# Mutating an antibody against a Bacteroidota plasmid stabilization protein

A phenylalanine set among lysines is the most distinctive residue of this site on a plasmid stabilization protein from Bacteroidota. The surface is mostly helical, with a strand along one edge. The binder was an antibody Fv. Every structure and binding effect described here was computed rather than measured.

Target sequence: MGQLKVIWTHKSKEQLKAIFNYYKIASPQAAKNIKDTFLNTASELVFSKQYQQDEIEPEFRRIIISHYKLIYTIEENTIWILRIFDTRKNPQSQITEK

Starting Fv: VH: EVQLVESGGGLVQPGGSLRLSCAASGFTFSDFSMNWVRQAPGKGLEWVGEIKSKLDSYTTHYAESVKGRFTISRDDSKNSLYLQMNSLKTEDTAVYYCARFVSWWNIPVFAGDDDDPWGQGTTVTVSS VL: DIVMTQTPLSLSVTPGQPASISCKSSQSLSDYNGDTELNWVLQKPGQSPQRLIYEEVIRDSGVPDRFSGSGSGTDFTLKISRVEAEDVGVYYCMQLSSLTTFGQGTKLEIK

Structure prediction before any mutation:
């Protein structure tokens, strides 16, 4: 088994950029901090011995970062970061905003 | 330590050809888009072109000033970036840098350095 | 395609005084998929270029807080609140929103 890689989909990069841009308006340092937190948390998934099914889409995995969920899946040797969802929104919006 | 080292510069006559190389170390070269930038004597920086990673099918783009004459390639097994320059003109005289530009759309596969490393440059002189 | 225009092209500044460098793009950087990527790069004498600021406003690690970036759309600014001798060099704005282009550069000198 080769070493796991973490790849962000185009969608998840768009969503992270939107979050980053939101924080950038108020504070460049806050924007940098939230970006680094997402990227570091995602990269550490290769070392995680524990992960949670997503409660809304159980075929996927999730991890909580602040008030966000990072939705991911593992295929072969790759961890795919699929989406980021704001947990303050209506849970149904996770399905409709795919 | 992240390093980029250019080589292959030299003196060449107009109409001639030259191939530059850039050796990369200290990062996973295959995950990143790579760039060539040049600087004519006493002038500013001019982007020459890019080559994307394997994930983006090694797509290349070129500045209009070099399109059709220059070709960028890479060999990921050798951590090497190349610039083939054909039909050289006197205005191609410059220091040529290879560089890794981190942008939002090429976020690294692994957590790592978000620095934009540049090499030391290699000098190309096109003169009679 | 996107032309980046810097002003001034040259600055001579007394140490401890502020400096401000403007960069204007020929097209809005914000309108391309809503993504804006503008960096500031410094080339010190005899050295390779080095990134100072990315995403218009974020200082790289080790860059002093006297450097700040601002702007959006077509208008971007780099400010140095108190210029020091080590700040000498040529400053470039650099857009990454549609391929890559550099401004002409602004040479900063101490007087």
């Amino acid at each position: 088994m080769g070493q796991l890689k973490v790849i962000w989909t185009h969608k998840s990069k768009e969503q992270l950029k939107a979050i980053f841009n939101y924080y950038k308006i108020a504070s460049p340092q806050a924007a940098k901090n939230i970006k680094d937190t997402f990227l570091n948390t995602a990269s550490e998934l290769v070392f995680s011995k524990q992960y949670q099914q997503d409660e809304i889409e159980p075929e996927f995995r999730r991890i909580i970062i602040s008030h966000y969920k990072l939705i991911y899946t593992i295929e072969e040797n790759t961890i795919w970061i699929l989406r980021i969802f704001d947990t303050r929104k209506n849970p149904q919006s996770q399905i409709t905003e795919k | 330590e992240v390093q980029l080292v250019e080589s292959g510069g030299g003196l060449v006559q107009p109409g001639g050809s030259l191939r530059l190389s850039c050796a990369a170390s200290g990062f996973t070269f295959s995950d990143f888009s790579m760039n060539w930038v040049r600087q004519a004597p006493g002038k500013g920086l001019e982007w020459v072109g890019e080559i994307k990673s394997k994930l983006d099918s090694y797509t290349t783009h070129y500045a209009e000033s070099v399109k059709g004459r220059f070709t960028i390639s890479r060999d990921d097994s050798k951590n090497s970036l190349y610039l083939q320059m054909n039909s050289l003109k006197t205005e191609d005289t410059a220091v040529y840098y290879c560089a890794r530009f981190v942008s939002w759309w090429n976020i690294p596969v692994f957590a790592g350095d978000d620095d934009d490393p540049w090499g030391q440059g290699t000098t190309v002189t096109v003169s009679s | 395609d996107i032309v980046m225009t810097q002003t001034p092209l040259s600055l001579s500044v007394t140490p401890g005084q502020p400096a401000s460098i403007s960069c204007k793009s020929s097209q809005s950087l914000s309108d391309y998929n809503g993504d804006t990527e503008l960096n500031w790069v410094l080339q010190k004498p005899g050295q390779s270029p080095q990134r100072l600021i990315y995403e218009e406003v974020i200082r790289d690690s080790g860059v002093p807080d006297r450097f700040s970036g601002s702007g959006s759309g077509t208008d971007f600014t780099l400010k140095i609140s108190r210029v020091e001798a080590e700040d000498v060099g040529v400053y470039y704005c650099m857009q990454l929103s549609s391929l890559t282009t550099f401004g002409q550069g602004t040479k900063l000198e101490i007087k």

H: and L: mark the antibody's heavy and light chains, each numbered sequentially, and unprefixed residues belong to the target.

In the starting model, H:Trp104 of CDR-H3 lay against Leu16, Lys17, Phe20 and Lys35. CDR-L2 contacted Phe20, Pro28 and nearby lysines, while H:Asp31 formed a salt bridge with Lys5.

## H: phenylalanine 110 to asparagine

This mutation improved predicted binding over the starting design and became the running best. The phenylalanine had made no steady contact, and the asparagine only grazed Leu39, Asn40 and Ser43. However, H:Pro108 now met Leu39, and H:Ala111 rested on Asp36 with a backbone hydrogen bond to Asn40. H:Trp104 lost its hydrogen bond to the Lys13 backbone, and H:Trp105 left Lys13 and Glu14. Removing the ring probably let the loop settle differently.

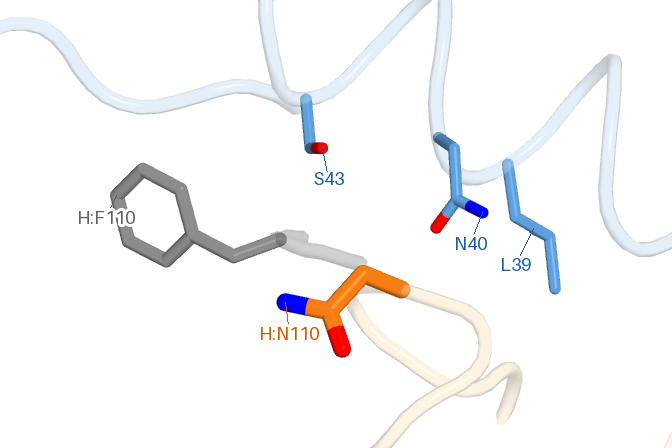
H: phenylalanine 110 to asparagine near Leu39, Asn40 and Ser43, with the old side chain in gray overlaid on the new pose, the new one in orange and the target in blue. The close-ups each come from a single predicted structure, whose polar contacts are dashed; some don't hold up in repeat predictions, and the text doesn't count them.

## H: asparagine 110 to methionine, L: aspartate 35 to asparagine, L: glutamate 55 to aspartate

Together these sharply reduced predicted binding and were discarded. L:Glu55 had formed salt bridges with Lys17 and Lys24, but aspartate, one carbon shorter, kept only the Phe20 contact. H:Met110 just brushed Ser43, and the neighboring H:Pro108 contact and H:Ala111 hydrogen bond disappeared. L:Asn35 and L:Asp31 gained contacts with Lys17, apparently too little to compensate. No single mutation could be blamed.

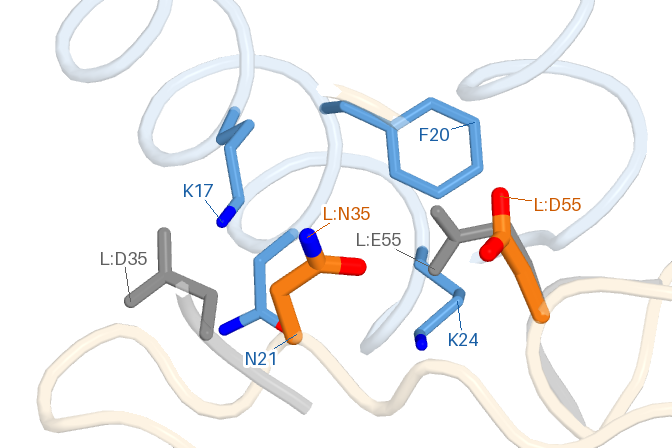
L: glutamate 55 to aspartate and L: aspartate 35 to asparagine, with Lys17, Phe20, Asn21 and Lys24.

## H: isoleucine 107 to leucine

The calculation favored this mutation, and it was carried forward. Isoleucine had touched Lys13 and Leu39; leucine kept both and reached Trp8. The two side chains are the same size, so branching farther from the backbone probably suited this hydrophobic patch. The gain came even though L:Glu55 lost its salt bridge with Lys17.

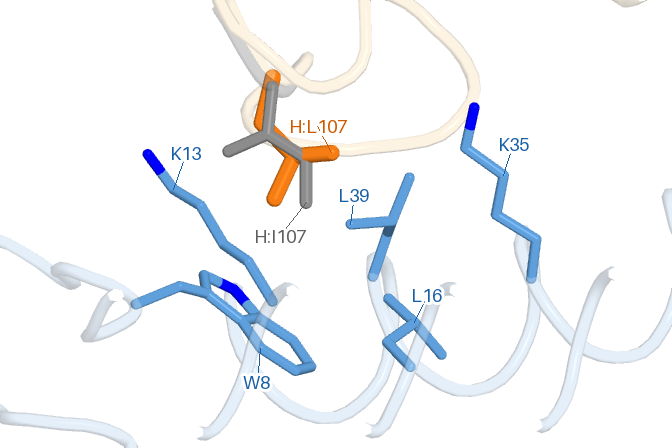
H: isoleucine 107 to leucine among Trp8, Lys13, Leu16, Lys35 and Leu39.

## H: leucine 107 to isoleucine, H: asparagine 110 to phenylalanine, H: alanine 111 to proline

Predicted binding was essentially unchanged, so the running best stood. The pose shifted: H:Ile107 largely withdrew, and H:Phe110 covered Trp8, Lys13, Leu16 and Leu39. H:Pro111 made a backbone hydrogen bond to Lys35, replacing alanine's to Asn40, and the Lys5 salt bridge was lost. Another residue could apparently serve the same hydrophobic patch, with no net benefit.

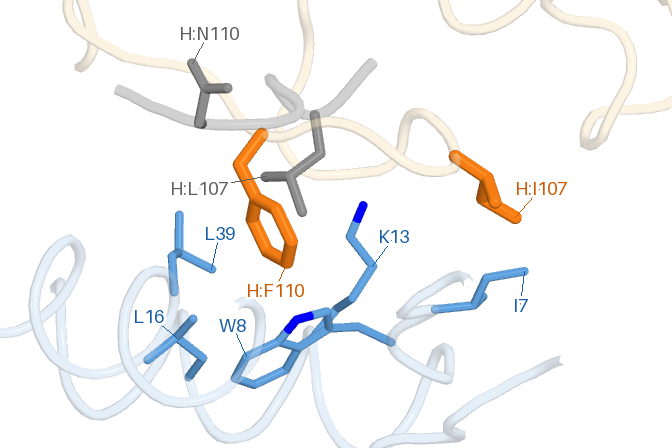
H: asparagine 110 to phenylalanine and H: leucine 107 to isoleucine, overlaid on the new pose with Ile7, Trp8, Lys13, Leu16 and Leu39.

## H: leucine 107 to isoleucine, L: aspartate 35 to asparagine, L: isoleucine 58 to phenylalanine

This variant was strongly disfavored by the calculation and was dropped. Beforehand, H:Leu107 had covered Trp8, Lys13 and Leu39, L:Asp35 had skimmed Lys17, and L:Ile58 had fitted against Phe20 and Lys32. The variant could not be placed reliably on the target, leaving no new contacts to explain the loss. Crowding by the larger ring was only one possibility.

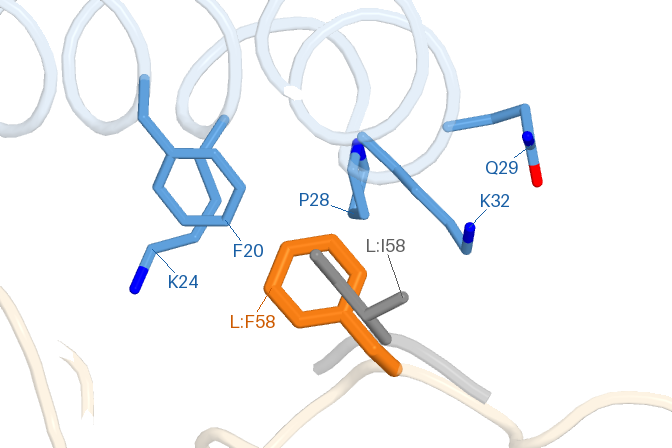
L: isoleucine 58 to phenylalanine, with Phe20, Lys24, Pro28, Gln29 and Lys32.

## L: valine 57 to isoleucine

The calculation had no clear preference, and valine stayed. Both side chains leaned on Lys24 and Pro28, so the extra carbon found no new partner.

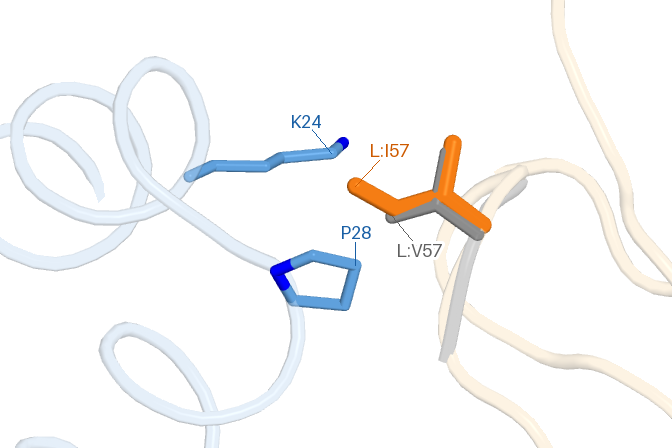
L: valine 57 to isoleucine beside Lys24 and Pro28.

## L: asparagine 33 to tyrosine

This mutation left predicted binding about the same and was not kept. Asparagine had lacked a steady partner, whereas tyrosine lay against Glu14. L:Asp31 gained a salt bridge with Lys17, but L:Gly34 lost its backbone hydrogen bond to that lysine, so the changes may have canceled.

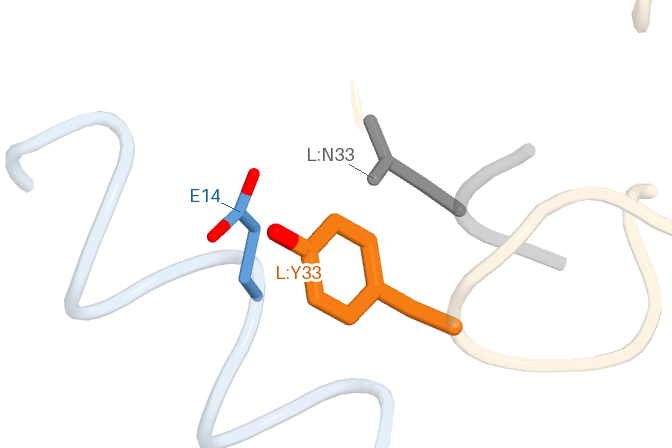
L: asparagine 33 to tyrosine beside Glu14.

## L: tyrosine 32 to aspartate

Predicted binding was effectively unchanged, and tyrosine remained. Neither residue held a target contact, which probably explains why such different chemistry was tolerated.

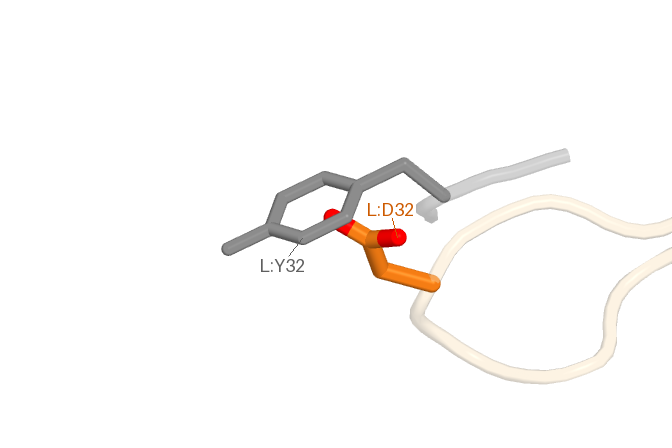
L: tyrosine 32 to aspartate, with no target residue near enough to draw.

## H: tryptophan 105 to aspartate, L: asparagine 33 to tyrosine, L: aspartate 35 to serine

This combination improved predicted binding and became the running best. L:Tyr33, replacing an unengaged asparagine, lay along Glu14, Lys17 and Ala18 and hydrogen-bonded to Glu14. Where aspartate had only skimmed Lys17, L:Ser35 sat against it and hydrogen-bonded to Asn21 through both backbone and side chain. H:Trp105 had by now lost steady contact, and its replacement just brushed Lys13. L:Asp31 gained a salt bridge with Lys17, while L:Glu56 lost one with Lys24 and L:Gly34 lost its bond to Lys17.

The small serine may have let CDR-L1 lie closer to the helix. Tyrosine alone had been neutral, so the gain evidently needed at least one of the other mutations.

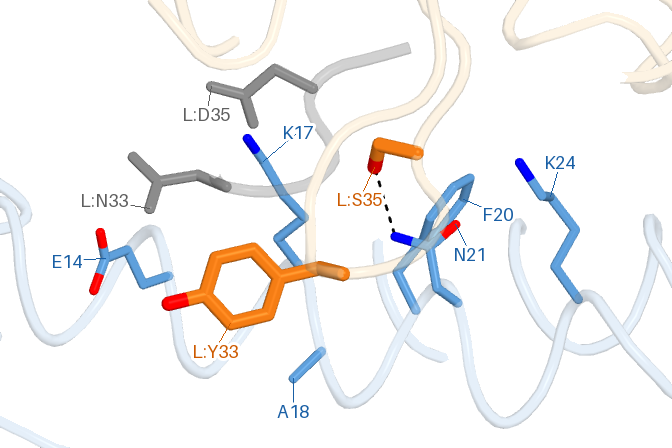
L: asparagine 33 to tyrosine and L: aspartate 35 to serine, overlaid on the new pose with Glu14, Lys17, Ala18, Phe20, Asn21 and Lys24.

## L: threonine 36 to serine

With predicted binding about level, this variant was set aside. Both residues only grazed Lys24. L:Glu55 and L:Glu56 gained polar contacts with that lysine, perhaps offsetting the loss of the L:Ser35 hydrogen bonds to Asn21.

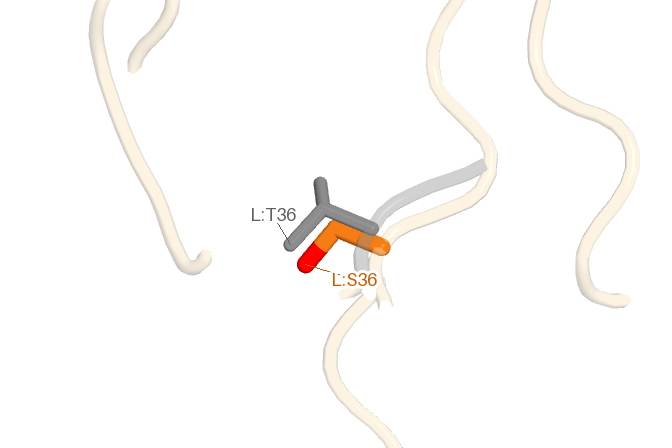
L: threonine 36 to serine, with no target residue near enough to draw.

## H: tryptophan 104 to glutamate

Predicted binding was greatly reduced, and tryptophan was retained. Glutamate formed a salt bridge with Lys17 but gave up Leu16, Phe20 and Lys35, and H:Leu55 also left Ile7. An acid can look attractive among lysines, but their long hydrocarbon stems also make good surfaces for an aromatic ring. The new charge pair apparently could not replace that broad packing.

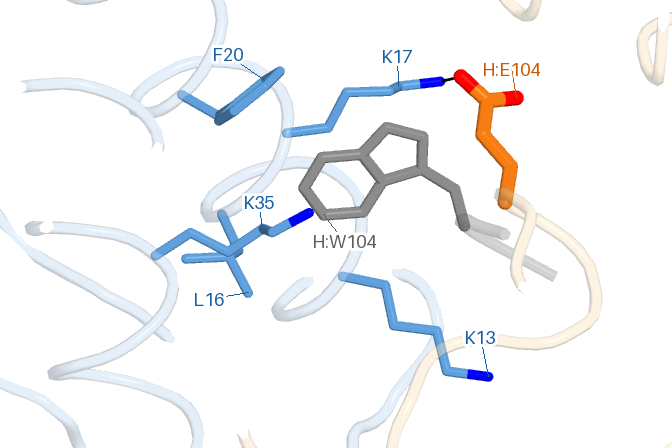
H: tryptophan 104 to glutamate among Lys13, Leu16, Lys17, Phe20 and Lys35.

## H: serine 30 to glutamate, H: tryptophan 104 to glutamine, L: glutamate 55 to valine

The calculation heavily disfavored this set, and none of it was kept. H:Gln104 still touched Lys17 and Phe20 and hydrogen-bonded to Asn21, but lost Leu16 and Lys35. L:Val55 kept Phe20 but could not pair with Lys24. New salt bridges from H:Glu30 to Lys5 and H:Asp105 to Lys17 did not rescue the variant. Losing the tryptophan likely contributed, although its share was not isolated.

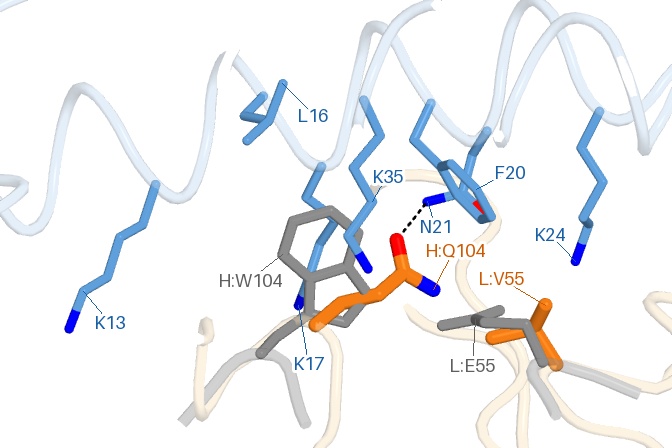
H: tryptophan 104 to glutamine and L: glutamate 55 to valine, with Lys13, Leu16, Lys17, Phe20, Asn21, Lys24 and Lys35.

## H: valine 109 to leucine

Predicted binding hardly moved, so valine stayed. Either residue made only glancing contact with Leu39 and Ser43, suggesting a peripheral position where extra bulk added little.

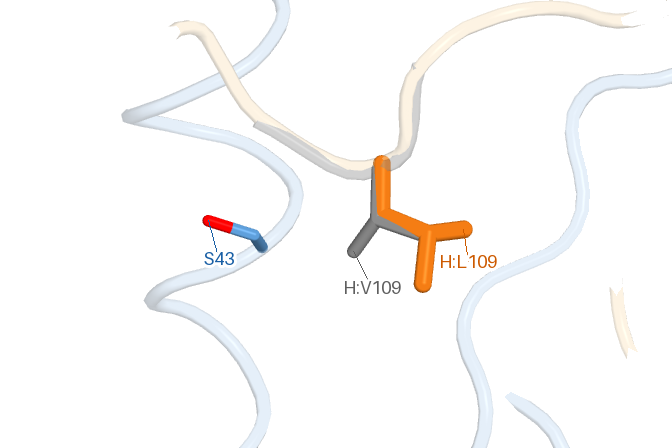
H: valine 109 to leucine near Ser43.

## H: asparagine 110 to valine, H: alanine 111 to aspartate, L: glycine 34 to alanine

These mutations reduced predicted binding and were rejected. H:Val110 and L:Ala34 touched the target only lightly, like their predecessors. H:Asp111 lost alanine's contact with Asp36 and its backbone bond to Asn40, while H:Leu107 left Leu39 and L:Tyr33 left Lys17. Repulsion between the new aspartate and Asp36 was a plausible cause, but was never tested alone.

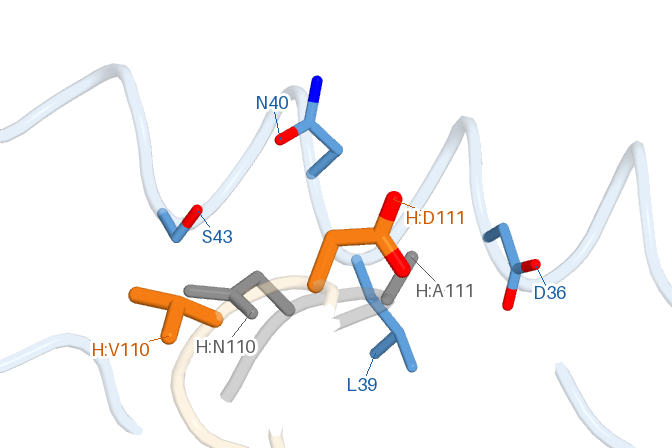
H: alanine 111 to aspartate and H: asparagine 110 to valine, with Asp36, Leu39, Asn40 and Ser43.

## L: glycine 34 to glutamine

This mutation was roughly neutral in the calculation and was not adopted. Like glycine, glutamine scarcely reached Asn21 and Lys24. L:Ser35 lost its hydrogen bonds to Asn21 without an evident penalty, suggesting that they were dispensable.

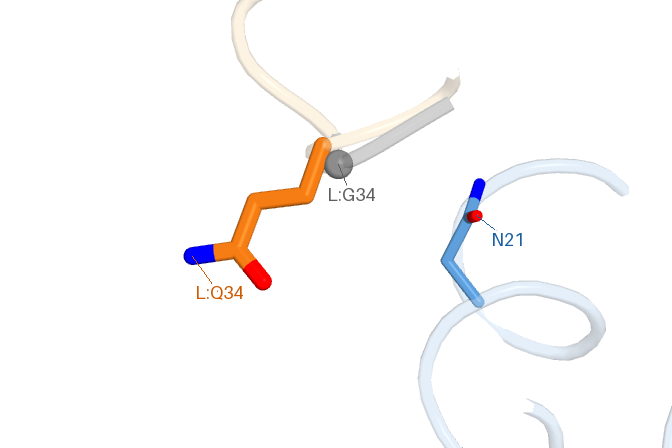
L: glycine 34 to glutamine near Asn21.

## L: tyrosine 33 to phenylalanine

Predicted binding was practically unchanged, and tyrosine was kept. Phenylalanine still lay against Glu14 and Lys17, losing the Glu14 hydrogen bond and Ala18 contact while gaining a backbone bond to Asn21. The hydroxyl therefore seemed optional.

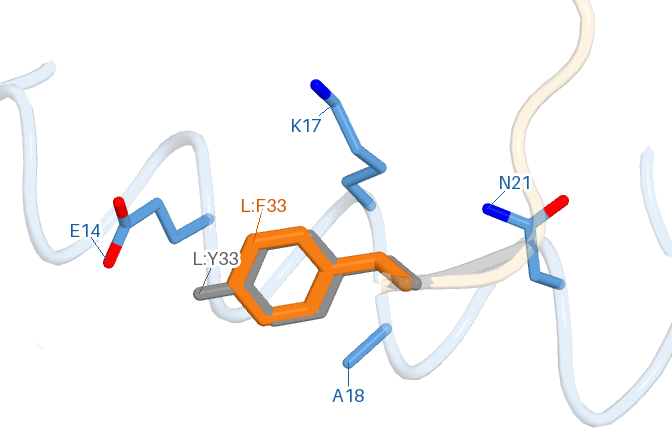
L: tyrosine 33 to phenylalanine, with Glu14, Lys17, Ala18 and Asn21.

## H: asparagine 110 to valine

The calculation rated this variant about equal to the running best, which stood. Valine brushed Leu39, Asn40 and Ser43 as asparagine had, although H:Pro108 left Leu39. This suggested that the original gain here came from removing phenylalanine rather than adding an amide. It also pointed to H:Asp111 or L:Ala34 as the likelier liability when they accompanied this valine.

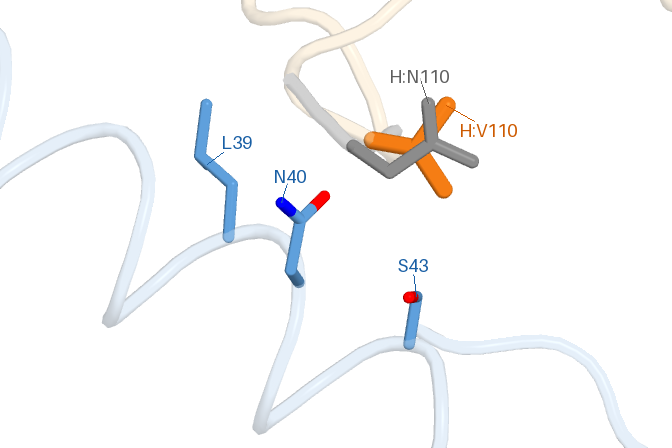
H: asparagine 110 to valine near Leu39, Asn40 and Ser43.

## The resulting design

The overall best carried H: tryptophan 105 to aspartate, H: isoleucine 107 to leucine, H: phenylalanine 110 to asparagine, L: asparagine 33 to tyrosine and L: aspartate 35 to serine. Its predicted binding was greatly improved over the start, and its interface was modeled with confidence.

Final Fv: VH: EVQLVESGGGLVQPGGSLRLSCAASGFTFSDFSMNWVRQAPGKGLEWVGEIKSKLDSYTTHYAESVKGRFTISRDDSKNSLYLQMNSLKTEDTAVYYCARFVSWDNLPVNAGDDDDPWGQGTTVTVSS VL: DIVMTQTPLSLSVTPGQPASISCKSSQSLSDYYGSTELNWVLQKPGQSPQRLIYEEVIRDSGVPDRFSGSGSGTDFTLKISRVEAEDVGVYYCMQLSSLTTFGQGTKLEIK

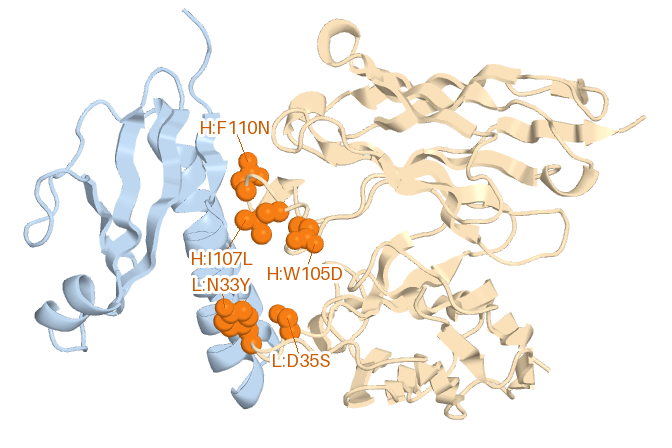
The whole final complex, with the target in pale blue, the antibody in pale orange and the mutated side chains as orange spheres.

## What this target wants from a binder

The predictions favored a hydrophobic center: tryptophan at H:104 against Leu16, Lys17, Phe20 and Lys35, and leucine at H:107 against Trp8 and Leu39. In this pose they preferred a compact residue at H:110, with H:Ala111 beside Asp36 and Asn40. L:Val57 and L:Ile58 extended the nonpolar contact toward Pro28.

Around that center, the favored design paired acids with lysines: H:Asp31 with Lys5, H:Asp114 with Lys35, L:Asp31 with Lys17 and L:Glu55 with Lys24. An aromatic ring at L:33, serine at L:35 and aspartate at H:105 were favored as a group.

The clearest thing to avoid, according to the calculation, was trading the H:Trp104 ring for a polar contact. Shortening or neutralizing L:Glu55, enlarging L:Ile58, and placing asparagine at L:35 or an acid at H:111 also deserved caution, although each was disfavored only in combination with other mutations.